# Exploring mutations in a minibinder for a Streptomyces ester cyclase

The target was an ester cyclase from Streptomyces, possibly one domain of it: MAGPAPDIHRELHRFHVMGDIVAVELTIRASFTGPFKTPVGTIEPTGAKLTVPTADFCYVENGKIKEFNCYVGLSAMLAQLGVQPDFASAVTASAATS

The starting minibinder was: SPFEDVALLFYDAEDNLVGEIILDPDDDPLSPDAADSRTRFDIPNVDYVVLVYRDDGGVRTVTAPLNR

All structures and binding outcomes here came from a prediction model, and none was measured.

## Tyrosine in place of Asp5, threonine in place of Leu51

The binder's loop residue Asp5 touched target His9 and made a salt bridge and a hydrogen bond with target Arg10. Leu51, in the binder's fourth strand, lay against target Leu12 and Phe15. The pair was predicted to be severely damaging, leaving no reliable pose. Losing either the charge pairing or the hydrophobic cover could have been responsible.

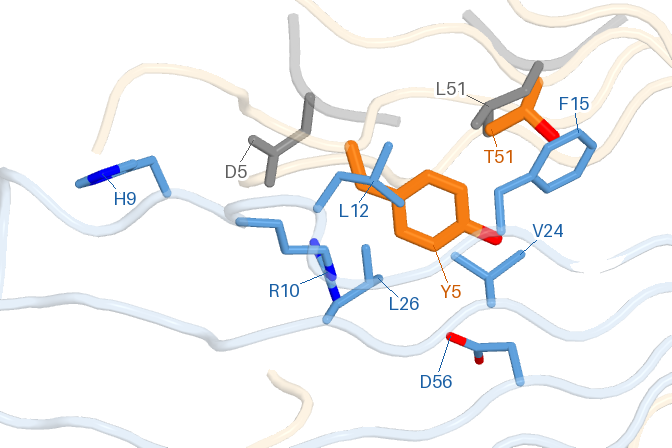
Tyrosine at 5 and threonine at 51, overlaid on the parent pose near target Arg10, Leu12 and Phe15, with old side chains gray, new ones orange and target residues blue. Only one of the repeated predictions is pictured each time, with dashes for its possible hydrogen bonds; some don't hold up in repeat predictions, and the text doesn't count them.

## Asparagine in place of Asp42, alanine in place of Val46

Both binder loop residues made backbone hydrogen bonds, Asp42 with target Ile65 and Val46 with target Gly63. Their side chains met target Lys66 and Ile65, respectively. This mutant was far inferior by the score and could not be placed confidently. It plausibly suffered because asparagine cannot form Asp42's salt bridge, or because alanine covers less of Ile65.

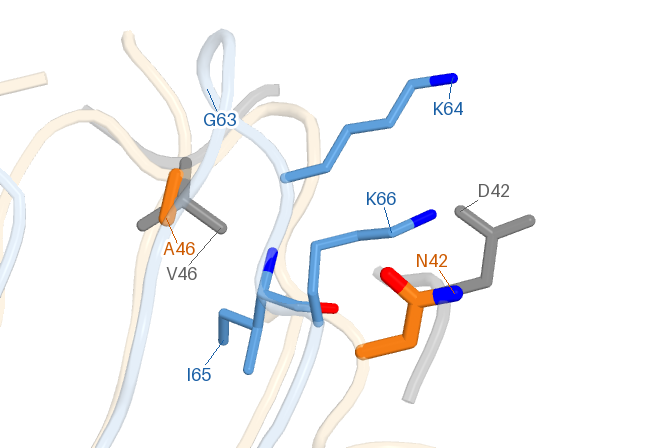
Asparagine at 42 and alanine at 46, overlaid on the parent pose beside target Gly63, Ile65 and Lys66.

## Valine in place of Thr39, isoleucine in place of Arg40

In the binder's third strand, Thr39 paired its backbone with target Phe68, while Arg40 grazed target Lys66 and Glu67. The mutations were predicted to be tolerated, without a gain, and were not kept. Val39 preserved the pairing and Ile40 rested on Glu67. Both side chains are beta-branched, which probably suited the strand.

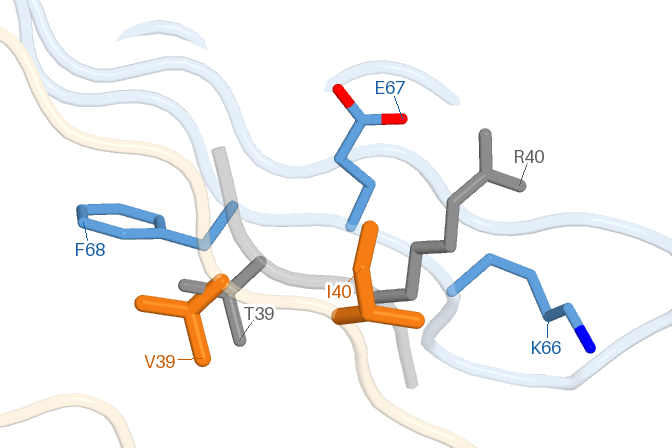
Valine at 39 and isoleucine at 40 beside target Lys66, Glu67 and Phe68.

## Glutamine in place of Ala35

Ala35, in the loop before the binder's third strand, only brushed target Val72. Glutamine was predicted to be advantageous, and this mutant became the parent sequence. Gln35 made equally little contact, so the contacts did not explain the gain.

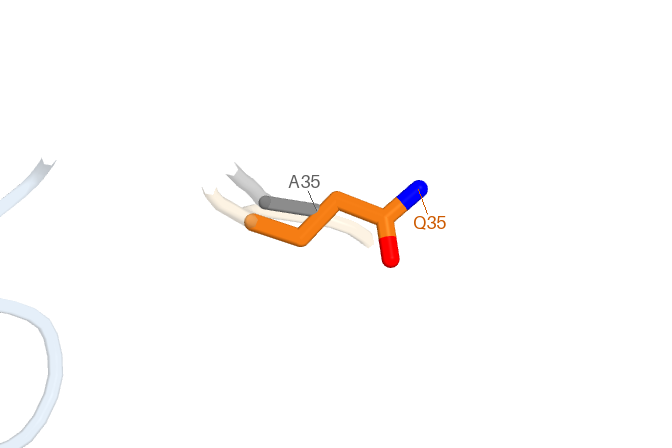
Glutamine at 35, with no target residue close enough to draw.

## Valine in place of Asp28, glutamate in place of Phe41

The binder's Asp28 skimmed target Pro4 and Ile8. In another loop, Phe41 packed against target Ile65, Lys66 and Phe68 and hydrogen-bonded to the Lys66 backbone. Together the mutations were predicted to destabilize the complex greatly, and no trustworthy pose emerged. Putting a carboxylate on a largely hydrophobic patch was the likelier cause, though Val28 could have contributed.

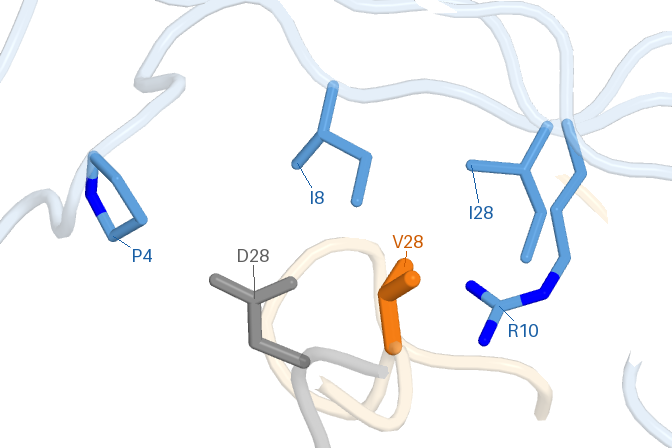
Valine at 28, overlaid on the parent pose near target Pro4, Ile8, Arg10 and Ile28.

## Isoleucine in place of Leu30, phenylalanine in place of Val46

Binder loop residue Leu30 touched target Ile8, Leu50 and Met77, and Val46 sat against target Ile65. The mutant proved far inferior by the score, with an uncertain binding mode. Both positions stayed hydrophobic, so shape may have mattered. Val46 had now been shrunk and enlarged in unsuccessful mutants, but never changed alone.

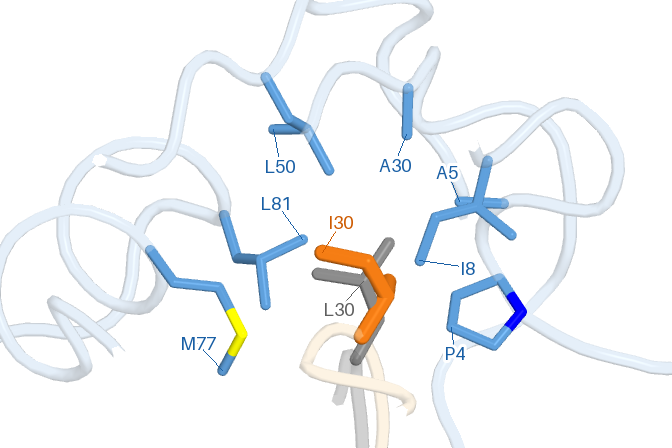
Isoleucine at 30 near target Ile8, Leu50 and Met77.

## Isoleucine in place of Val6, tyrosine in place of Asp36

Val6, in the binder's first strand, contacted target Arg10 and Leu26. Asp36, in the third, lay against target Tyr71 and hydrogen-bonded to the backbone of target Val72. The score was essentially unchanged, so the parent sequence stayed. Ile6 also reached target Leu12, while Tyr36 kept the Tyr71 contact without the hydrogen bond. Gains and losses may have cancelled.

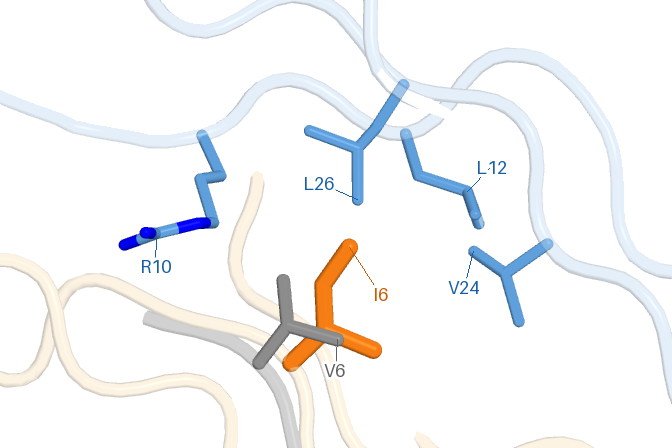
Isoleucine at 6 among target Arg10, Leu12, Val24 and Leu26.

## Methionine in place of Asp24, aspartate in place of Ser31

The binder's Asp24 hydrogen-bonded through its backbone to target Arg10, and Ser31, in the same loop, was marginally in touch with target Phe36 and Met77. Both mutations together were predicted to be tolerated, but offered no advantage and were dropped. Met24 retained the bond, which presumably needed no particular side chain, and Asp31 found no lasting partner.

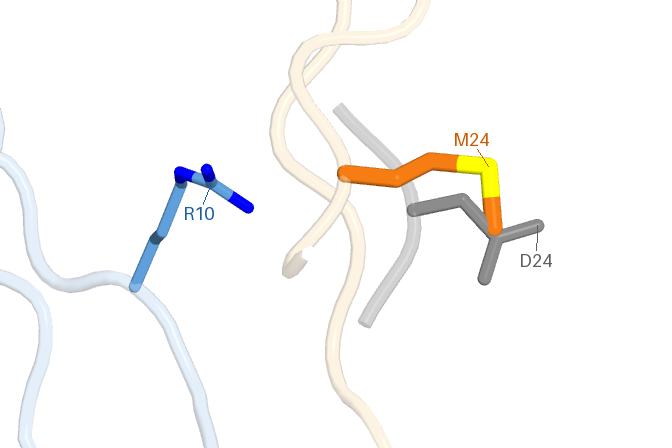
Methionine at 24 beside target Arg10.

## Lysine in place of Phe10

From the binder's first strand, Phe10 rested on target Cys58 and Ile65. This single mutation was predicted to be highly damaging, and the model no longer settled on a pose. Lysine probably failed because it removed a broad nonpolar face and brought a charge to residues that could not compensate for it.

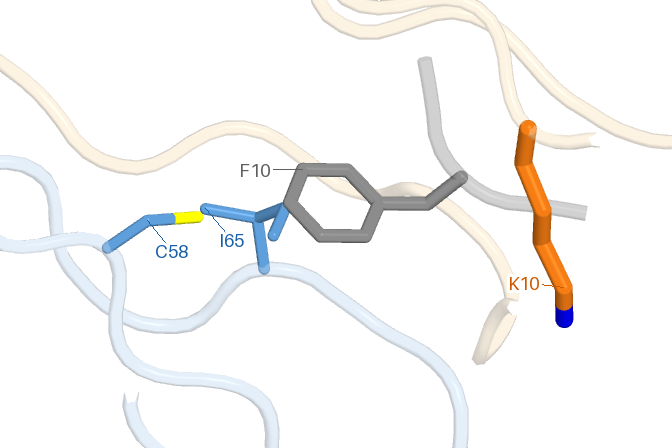
Lysine at 10 near target Cys58 and Ile65.

## Tryptophan in place of Asp36, histidine in place of Asn45

Binder Asp36 contacted target Tyr71 and Val72, while loop residue Asn45 shared a backbone hydrogen bond with target Gly63. By the score the mutant was greatly inferior, and its placement was unreliable. Tyrosine had fitted at 36, so either the larger indole was too much or histidine disturbed the loop.

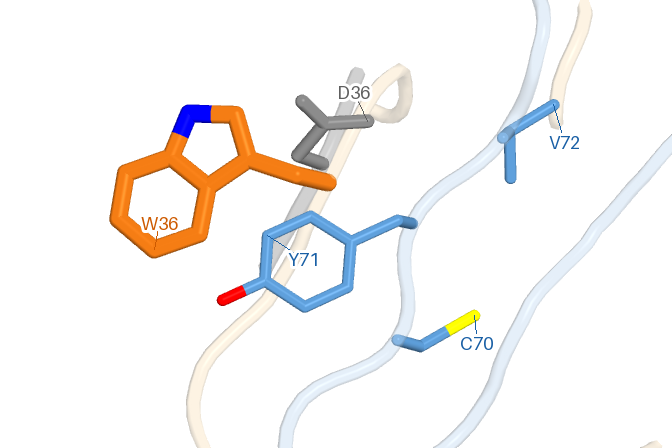
Tryptophan at 36 near target Cys70, Tyr71 and Val72.

## Threonine in place of Asp28, arginine in place of Asp36

The binder's Asp28 had only glancing contact with target Pro4 and Ile8, whereas Asp36 engaged target Tyr71 and Val72. The pair was predicted to destabilize the complex and was rejected. Thr28 remained peripheral, and Arg36 touched Tyr71 but lacked the hydrogen bond. Binder Asp5 also lost its salt bridge to target Arg10, so the cost may have been spread across the interface.

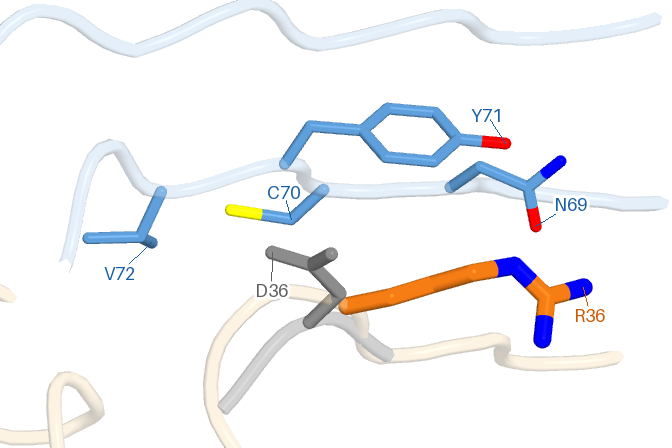
Arginine at 36 beside target Asn69, Cys70, Tyr71 and Val72.

## Histidine in place of Val6, lysine in place of Arg68

Binder Val6 packed against target Arg10 and Leu26, and the terminal Arg68 hardly reached target Gly19. This mutant was inferior by the score. His6 touched target Arg10 and Leu12 but left Leu26, and Lys68 made no steady contact. Since isoleucine had kept the Leu26 contact, a polar ring may have suited this spot less than an aliphatic side chain.

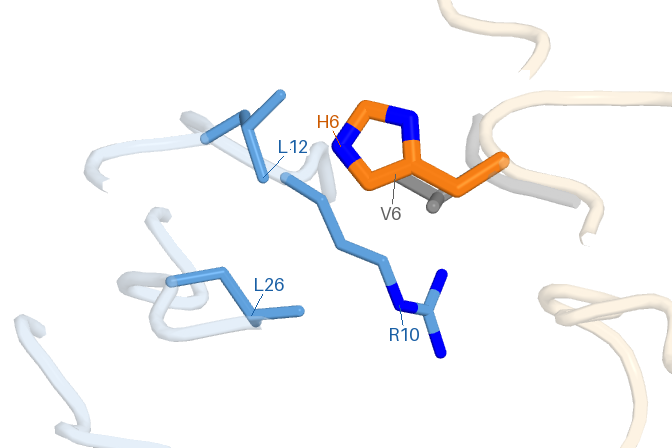
Histidine at 6 near target Arg10, Leu12 and Leu26.

## Phenylalanine in place of Asp36, tyrosine in place of Phe41

The binder's Asp36 met target Tyr71 and Val72, and Phe41 covered target Ile65, Lys66 and Phe68. These mutations were predicted to stabilize the complex, and both entered the parent sequence. Binder Phe36 lay against target Asn69 and Tyr71, while Tyr41 preserved the old ring's contacts. Binder Gln35 gained a backbone hydrogen bond with target Val72 and a contact with target Leu74. Better packing along this edge may have helped, but neither mutation could be credited alone.

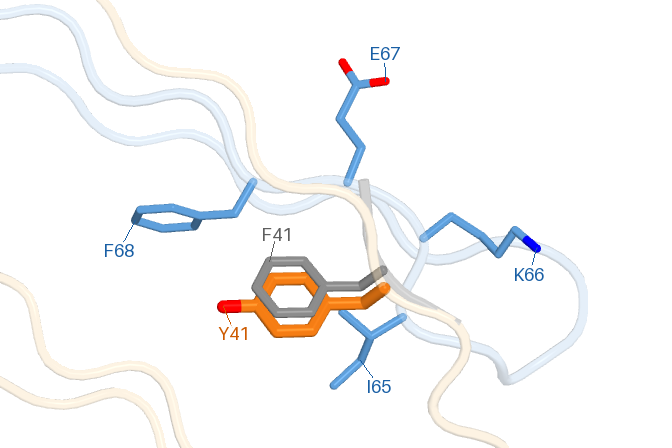
Tyrosine at 41 against target Ile65, Lys66, Glu67 and Phe68.

## Tyrosine in place of Leu30, leucine in place of Pro44

By now the binder's Leu30 only grazed target Phe36, while Pro44, in another loop, leaned on target Lys64. The prediction was severely damaging, with no dependable pose. Removing proline may have loosened a loop that made several backbone bonds to the target, although the bulk of Tyr30 was another candidate.

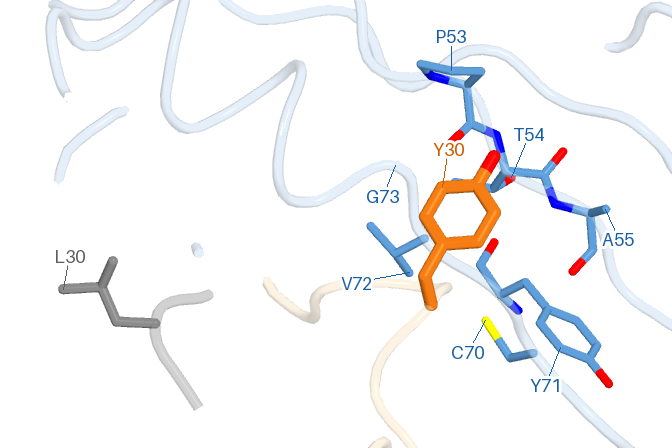
Tyrosine at 30, overlaid on the parent pose near target Cys70, Tyr71 and Val72.

## Lysine in place of Pro44

Binder Pro44, resting on target Lys64, was changed alone here. Lysine was predicted to destabilize the complex strongly. Lys44 still touched Lys64, but binder Asp42 lost its backbone bond to target Ile65 and its salt bridge to target Lys66. Proline probably held this loop in shape, which would also fit the leucine result. Charge repulsion may have added to the cost.

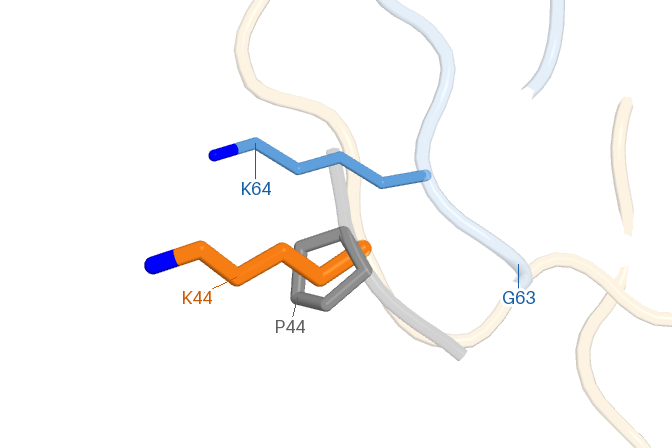
Lysine at 44 beside target Gly63 and Lys64.

## Glycine in place of Gln35

The binder's Gln35 paired its backbone with target Val72 and touched target Leu74. Glycine was predicted to be tolerated, scoring about level, and glutamine stayed. Gly35 kept the hydrogen bond without the Leu74 contact, suggesting that the backbone mattered more than the side chain in this parent sequence.

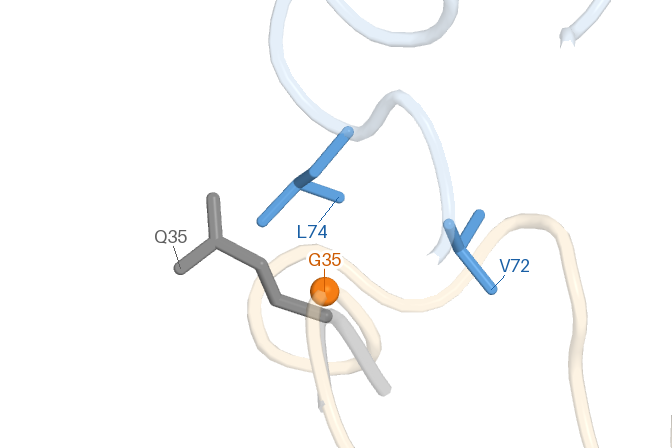
Glycine at 35 near target Val72 and Leu74.

## Phenylalanine in place of Asp27, arginine in place of Val62

Binder loop residue Asp27 had no consistent target partner, and Val62, in the fifth strand, touched target Phe15. The mutant was superior by the score and became the parent sequence. Phe27 packed against target Ile28 and Met77 and made a backbone hydrogen bond with target Met1. Binder Asp26 gained bonds to the backbones of target Met1 and Ala2, while Arg62 kept the Phe15 contact. Anchoring the loop on a hydrophobic patch was the likely benefit, though Arg62's share was unknown.

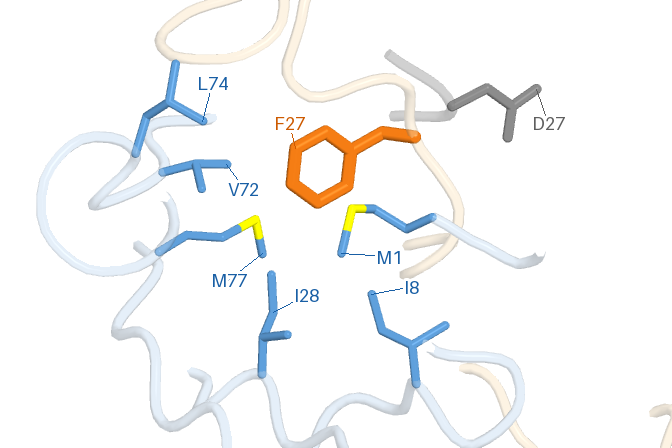
Phenylalanine at 27 among target Met1, Ile28, Val72 and Met77.

## Isoleucine in place of Phe27, isoleucine in place of Leu51

The binder's Phe27 engaged target Met1, Ile28 and Met77, and Leu51 covered target Leu12 and Phe15. The pair was predicted to be tolerated, with no real change, and was not adopted. Ile27 kept Met1 and Ile28 while trading Met77 for target Val72, and Ile51 added target Val24. Both sites apparently accepted a sizeable hydrophobic side chain of another shape.

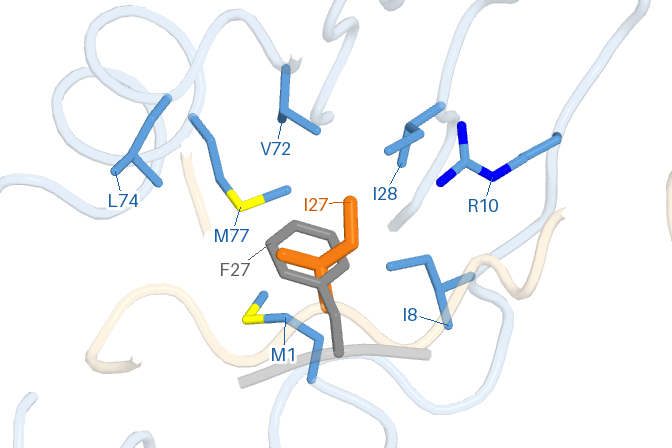
Isoleucine at 27 among target Met1, Ile28, Val72 and Met77.

## The resulting design and what the target favored

The best design carried Phe27, Gln35, Phe36, Tyr41 and Arg62. It had a confidently modelled interface and was far superior to the start by the score.

Its sequence was: SPFEDVALLFYDAEDNLVGEIILDPDFDPLSPDAQFSRTRYDIPNVDYVVLVYRDDGGVRTRTAPLNR

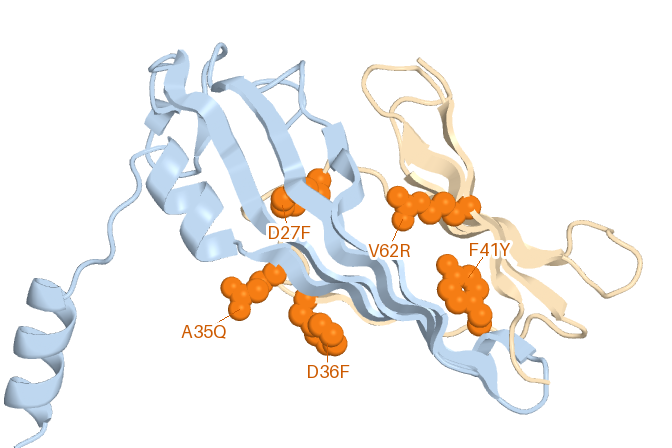
The final complex, with the target pale blue, the binder pale orange and the mutated side chains as orange spheres.

The predictions favored a binder whose backbone, from residue 35 to 46, followed the target from Val72 to Gly63 through repeated hydrogen bonds. Along that stretch, the best design placed an aromatic ring at 36 against target Tyr71, another at 41 over target Ile65 and Phe68, and Asp42 by target Lys64 and Lys66. Pro44 appeared to brace the loop, and Val46 was best left alone.

Elsewhere, the predictions favored nonpolar binder side chains on nonpolar target surfaces: Phe10 on Cys58 and Ile65, valine or isoleucine at 6 on Leu26, leucine or isoleucine at 51 on Leu12 and Phe15, and phenylalanine or isoleucine at 27 on Ile28. Positions 24, 35 and 39, which bonded through the backbone, allowed some freedom.

The clearest things to avoid were lysine in place of Phe10 or Pro44, each predicted to be severely damaging alone. Paired mutations gave less certain warnings against glutamate at 41, polar residues at 6 or 51, removing the charge at 42, and resizing Val46.